The target is a putative pre-16S rRNA nuclease from Chloroflexota.

Target sequence: MRTLGLDVGNRRIGISISDGIGIIASPLGYITRTVQSEDVFAILREAAHHGVGHIIIGIPFLANGSIGEQARLVNKFRCELQAQTDLLISTWDERYSTIEAERLLREVGRKPSREKGKVDAAAAAVILQSYLDQQRS

Starting minibinder: MTEEEEFEIAFEEFLRILREMLREARRRGGKKSPVLRKVILFGIVILTLLGTDEQYERFKEALRE

Structure prediction before any mutation:
Amino acid sequence: MRTLGLDVGNRRIGISISDGIGIIASPLGYITRTVQSEDVFAILREAAHHGVGHIIIGIPFLANGSIGEQARLVNKFRCELQAQTDLLISTWDERYSTIEAERLLREVGRKPSREKGKVDAAAAAVILQSYLDQQRS
Amino acid sequence: MTEEEEFEIAFEEFLRILREMLREARRRGGKKSPVLRKVILFGIVILTLLGTDEQYERFKEALRE
């Protein structure tokens, strides 16, 4: 059973996927957002296609740990997603294991030739990999 | 030497170092150090943005070893 990682932005949702044993995250791609209900169904279609049993959504807390506007919007999406599926949905605090990777994404993503959506997919893979590494027992 | 060839050479060295770090983690019971976790995340970012699909598959293979 695989895990799907999501980087929920205002314009795009980045998507990543784990292997079957939960060791490695890979970028899958992105969707361009339209209406939230359509976005939710697109994510659930991806989850079904890949045999996903668990969805991880990154939460962009402010640096001081408080909940800003972006985190509220992501949580609203999470709630609507949960209402439409019995899949397990968990959140991941993006502050704790992505600071250095976030800096690298900004640096590399500034280049004009960067393909649209690859930064979003990379961000989603960073979120998922951070989660997977934390879950070892 | 082309930019692609230079990247492949750097990627091969990255894999060699990564495999060594992973072997050390296995000797310590499989727990990934904070440094190793950061190296893996950097690999994901760099290879997703700049690497080929074949290079990403080799990266995944190293992580599974």

All structures and outcomes described here were computed, so they are forecasts of binding and not measurements.

The first candidate carried R37Q in the binder's second helix, where the arginine lay against target D133 and hydrogen-bonded to its backbone. The substitution was predicted to be harmless. Glutamine still touched D133 but lost the hydrogen bond, while binder K31 and K32 gained contact with target S137 and D133, respectively. That bond appeared dispensable. The starting design remained the parent, the design on which each candidate was built and against which it was judged.

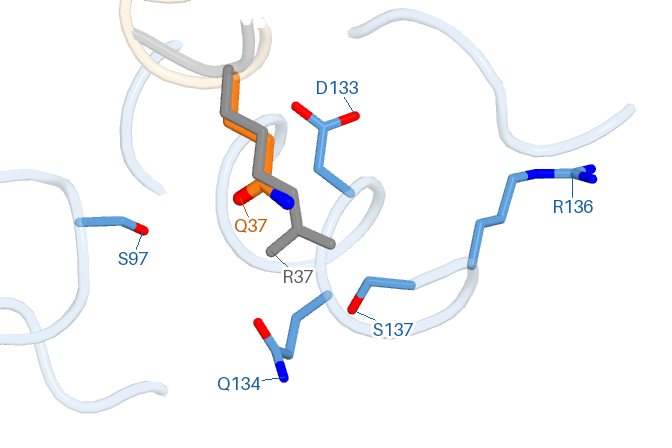
R37Q near target D133, Q134 and R136, with the old side chain in gray, the new one in orange and target residues in blue. Throughout, dashed lines are the polar contacts of just the one model drawn; the text counts only contacts that most of the models share.

L50E replaced a second-helix leucine that rested on target V108. This too was predicted to be harmless, and it was not kept. The glutamate formed salt bridges with target K111 and R114. Exposed ion pairs compete with water, so they may only have made up for the lost hydrophobic contact.

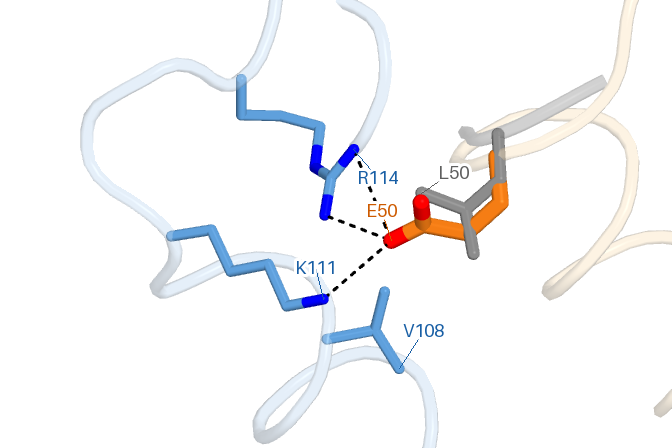
L50E with target V108, K111 and R114.

F42Y/V45I altered the middle of the same helix, where F42 met target E100 and A101, and V45 met L104 and L105. The pair made no appreciable difference to predicted binding and was set aside. Both residues kept their partners, with Y42 also reaching L104 and I45 reaching A101 and V126. The surface apparently had room for slightly larger side chains without rewarding them.

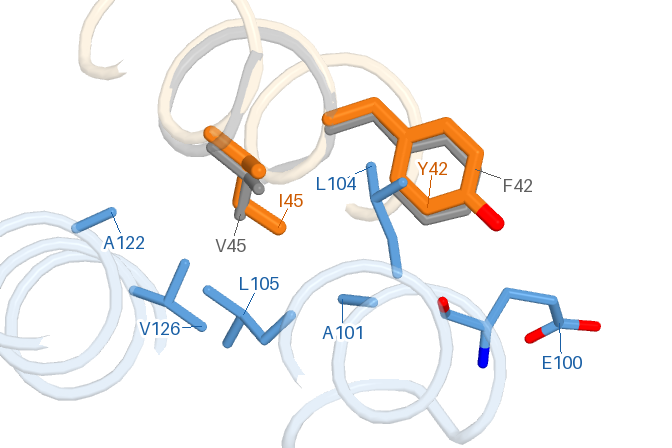
F42Y/V45I among target E100, A101, L104, L105 and V126.

K32Y changed a lysine in the loop before the second helix that formed a salt bridge with target D133. The prediction was that it would be harmful. Tyrosine only grazed target R136, binder R37 drew away from D133, and binder F42 lost E100 and A101. Losing the charge pair may have loosened this particular parent's fit beyond the loop itself.

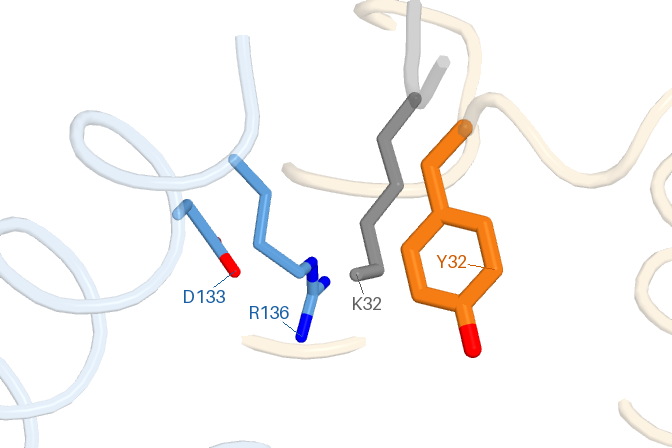
K32Y beside target D133 and R136.

F42I/I46K changed the phenylalanine lying over target E100 and A101 and an isoleucine, one turn along, that touched L104. Together they were predicted to be helpful, and this candidate became the parent. I42 met E100 and L104, and K46 kept the L104 contact, as lysine's long hydrocarbon stem allows. Binder V45 and L49 newly reached target A101 and A122, respectively. The smaller residue at 42 may have let the helix settle closer, but neither substitution was tested alone.

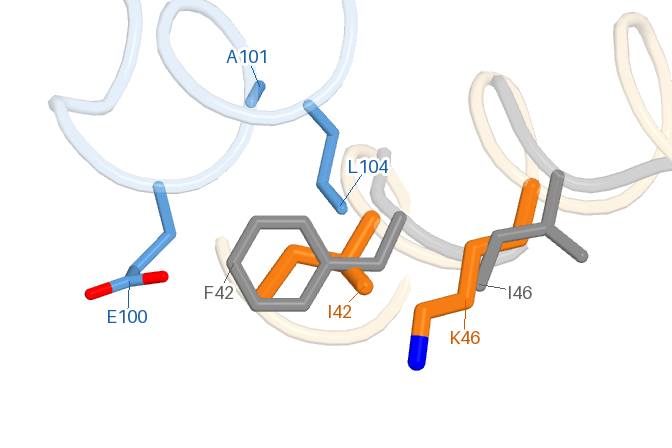
F42I/I46K with target E100, A101 and L104.

In the binder's third helix, L63F enlarged a leucine that sat against target I24. It was predicted to be helpful and was carried forward alongside F42I/I46K. The ring covered both I23 and I24, although binder V45 lost its contact with A101. These adjacent isoleucines form a hydrophobic patch on a target loop, and phenylalanine probably buried more of it than leucine could.

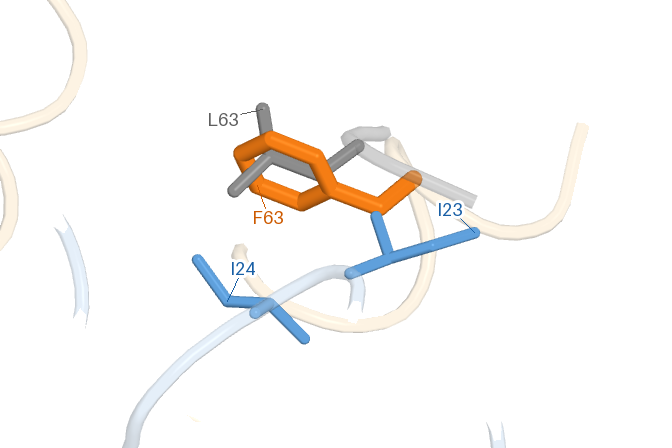
L63F against target I23 and I24.

L41K put a charge into the second helix where leucine lay among target T98, V126 and Q129. The result was predicted to be very harmful. Lysine kept Q129 and hydrogen-bonded to S130, but left T98 and V126, and the whole binder shifted. Binder K38 lost its salt bridge to target E100, and L49 came off V108. In this setting, the new polar contact seemed a poor exchange for hydrophobic cover of V126.

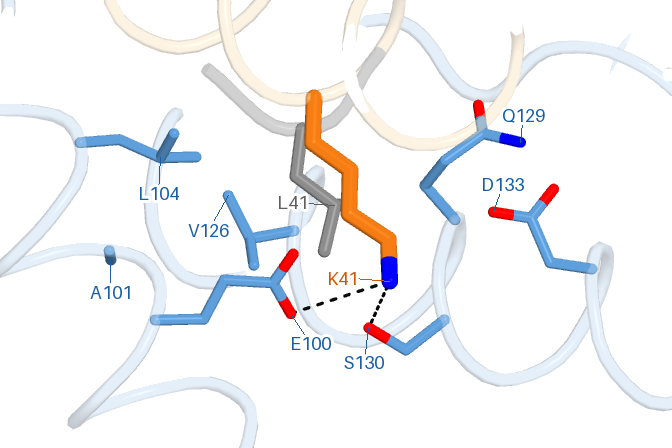
L41K near target V126, Q129, S130 and D133.

L50F/F63L put an aromatic ring at position 50, where leucine now only brushed target V108 and R114, and removed the ring covering I23 and I24. This combination was predicted to be harmful. F50 lay against R114, but L63 no longer reached I23, binder F59 lost I24, and binder L49 lost A122. Undoing the earlier gain at 63 was a likely cause, though L50F may have contributed.

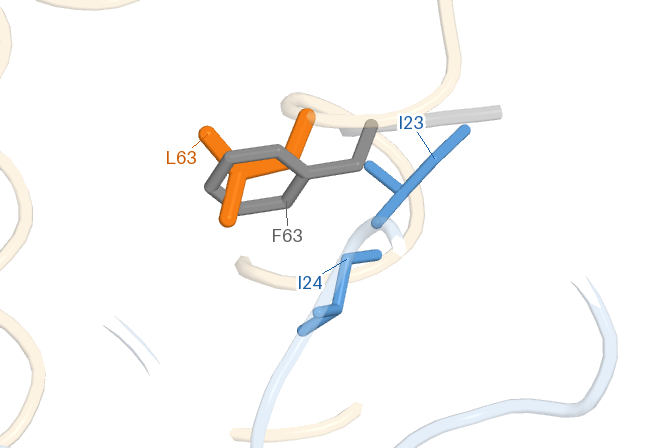
F63L with target I23 and I24.

E12Q removed a negative charge from the binder's first helix, at a position with no consistent target contact. It was predicted to be severely harmful, and the binder could no longer be placed reliably on the target. The contacts did not explain this. The glutamate might support the binder's own fold, or the prediction might simply be sensitive at this position.

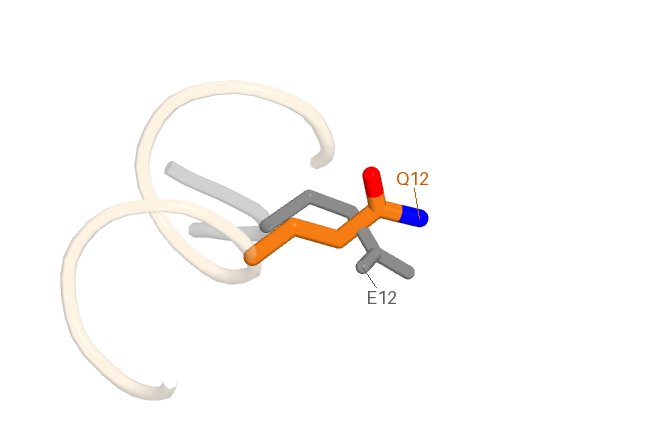
E12Q laid onto the parent's pose, with no target residue close enough to be drawn.

K32Y/L41K combined substitutions at the loop lysine paired with target D133 and the leucine touching T98, V126 and Q129. The combination was predicted to be harmless, and the parent stayed as it was. Y32 rested on target R136, while K41 touched Q129 and S130, hydrogen-bonded to T98 and formed a salt bridge with D133. Binder R37 lost its backbone hydrogen bond and K38 its salt bridge. Removing K32 may have freed D133 to pair with K41, which would explain why a lysine so costly alone was tolerated here.

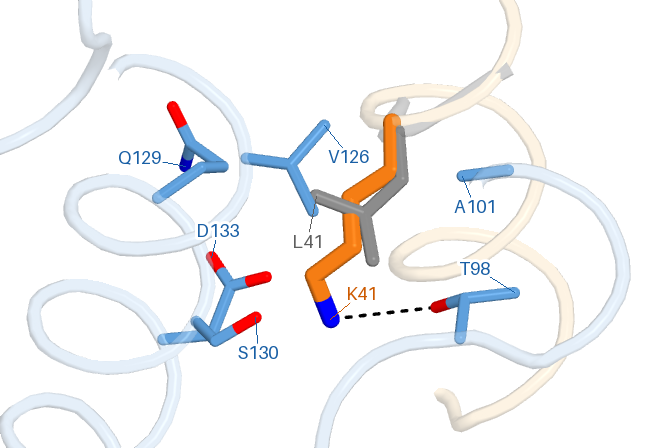
L41K with target T98, V126, Q129, S130 and D133.

K32Y was then tried alone on the current parent, again replacing the lysine that paired with target D133. This time it was predicted to be harmless, though it was not adopted. Tyrosine lay against R136 more fully than it had in the starting design, and binder R37 lost its hydrogen bond to D133. The better ring contact, or the improved fit elsewhere, may have made the salt bridge less necessary.

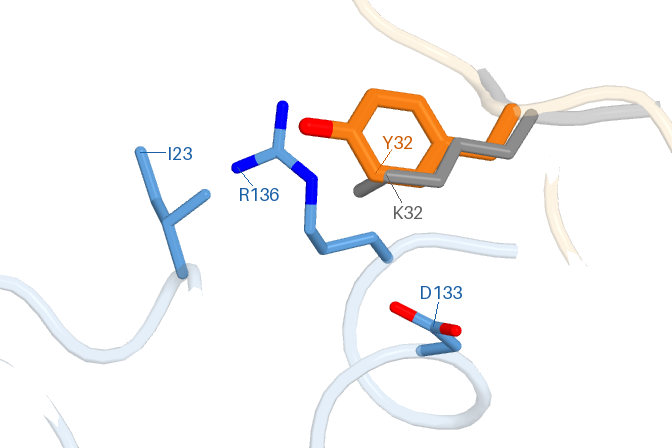
K32Y near target D133 and R136.

R37K/L50Y exchanged the arginine bonded to the backbone of target D133 and the leucine skimming V108 and R114. The candidate was predicted to be harmful. K37 touched D133 without the hydrogen bond, Y50 made only glancing contact with V108, and binder L49 lost A122. That last loss had also accompanied L50F, so a ring at 50 may unseat its neighbor, although neither aromatic was tested alone.

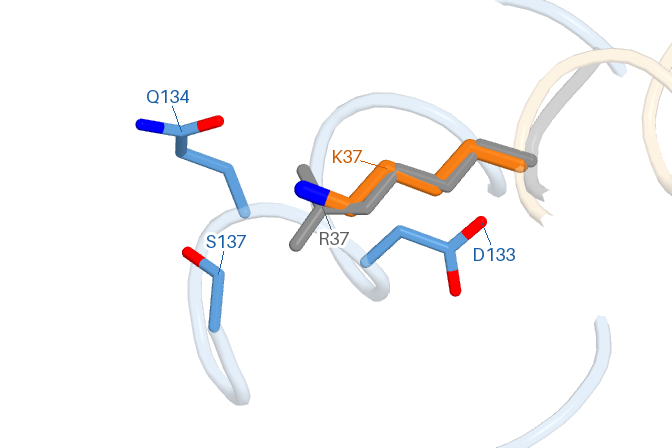
R37K beside target D133, Q134 and S137.

I44V/V45T changed adjacent residues in the second helix, I44 against target A125 and Q129 and V45 against L104 and L105. A strongly harmful effect was predicted. Both kept their partners and V44 even added V126, so lost contacts were not the explanation. Threonine resembles valine in shape but would place a hydroxyl against the target's leucines, where it could pay for shedding water without finding a partner. The shorter side chain at 44 could also have been responsible.

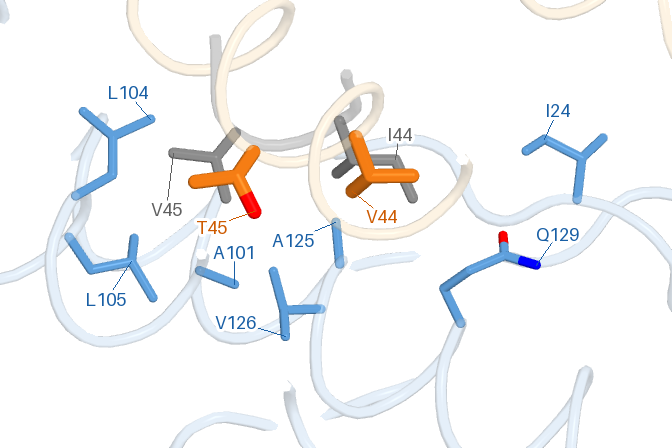
I44V/V45T among target L104, L105, A125, V126 and Q129.

Y56R replaced a third-helix tyrosine that lay along target S26 and P27 and hydrogen-bonded to the backbone of A25. It was predicted to be highly harmful, leaving no dependable bound arrangement to inspect. Tyrosine offers a flat ring to the proline and a well-placed hydroxyl to the strand. A flexible, charged arginine probably could not do both jobs.

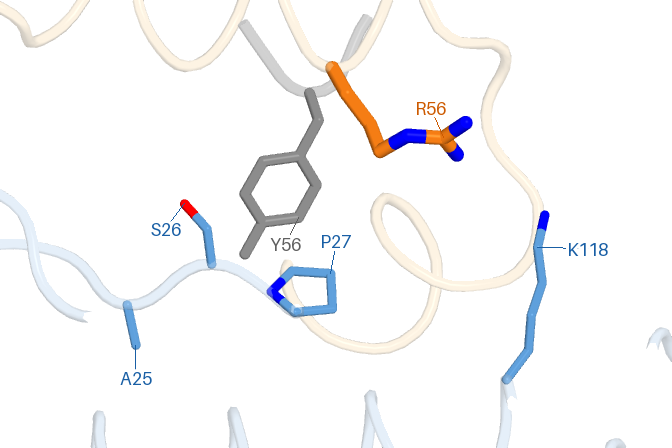
Y56R laid onto the parent's pose near target A25, S26, P27 and K118.

L49G removed the second-helix side chain that nestled among target V108, K118, V119 and A122. The loss was predicted to be very harmful. Glycine had only fleeting contact with V108 and R114, and farther up the helix, binder K38 lost its salt bridge to E100. The substitution probably left a hydrophobic hollow unfilled, and glycine's flexibility may also have weakened the helix.

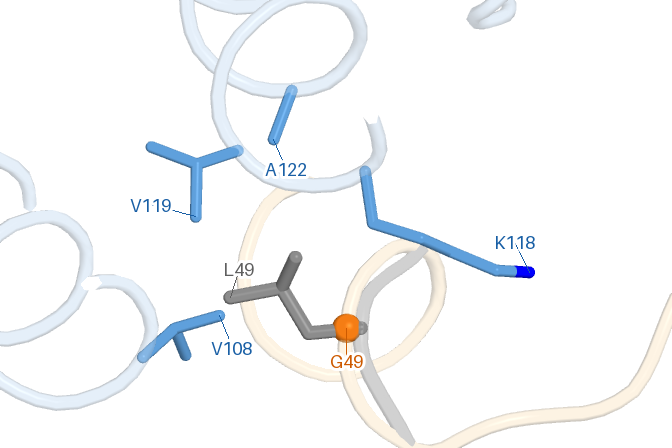
L49G with target V108, K118, V119 and A122.

V35A/R37K changed a second-helix valine with no regular target contact, along with the arginine bonded to the backbone of target D133. Predicted binding was essentially unchanged, so the pair was judged harmless and not retained. A35 stayed clear of the target, and K37 touched D133 without the hydrogen bond. This agreed with R37Q and pointed to L50Y as the likelier source of harm in R37K/L50Y.

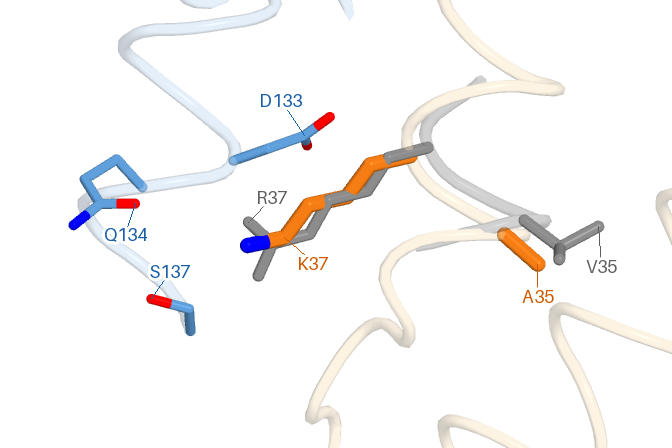
V35A/R37K, shown with target D133, Q134 and S137.

V45A/L50N shortened the valine against target L104 and L105 and put a polar amide in place of the leucine near V108 and R114. These substitutions were predicted to be severely harmful. A45 kept only L105, N50 hardly reached K111, and binder K38 and L41 lost contact with target E100 and T98, respectively. Since position 50 had accepted glutamate in the starting design, reduced filling at 45 was the more plausible cause, though it was not isolated.

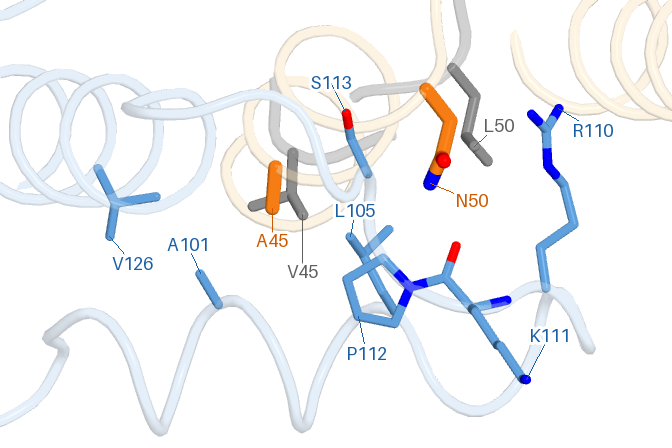
V45A/L50N near target L105, K111 and V126.

The best design overall was F42I/I46K/L63F. It was predicted to bind far better than the starting minibinder, with a confidently modelled interface.

Final sequence: MTEEEEFEIAFEEFLRILREMLREARRRGGKKSPVLRKVILIGIVKLTLLGTDEQYERFKEAFRE

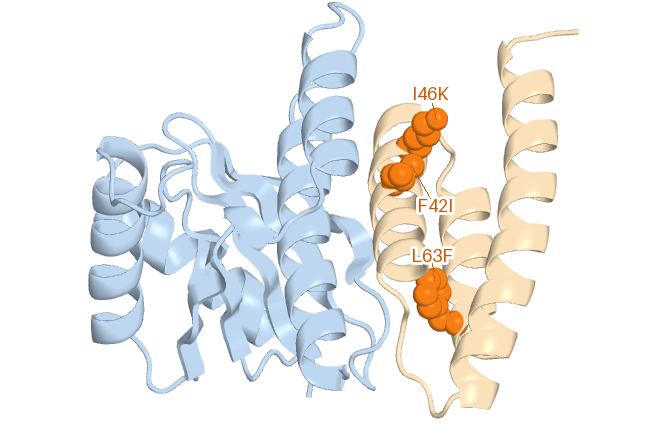
The final complex, with the target in pale blue, the binder in pale orange and the side chains that differ from the start as orange spheres.

For this target, the predictions favored a hydrophobic face on the binder's second helix, laid across the target helices bearing L104, L105, V108, A122 and V126. That meant leucine at 49 to fill the hollow by V119 and A122, valine or possibly isoleucine at 45, and leucine at 41 over V126. I44 was best left in place, and the I42/K46 pair suited the edge by L104. On the third helix, the predictions favored aromatic side chains: tyrosine at 56 for the A25 backbone and P27, and phenylalanine at 63 for I23 and I24.

The polar rim was more forgiving. The best design kept binder K32 and K38 paired with target D133 and E100, but the need for K32 depended on the parent, the R37 hydrogen bond was expendable, and added salt bridges at 50 brought no predicted gain. The predictions argued against removing the side chain at 49, replacing Y56 with arginine, and placing lysine at 41 while K32 held D133. Less certainly, because they came only in pairs, they disfavored small or polar residues at 45 and aromatic ones at 50. They also favored keeping binder E12, even though it had no consistent contact with the target.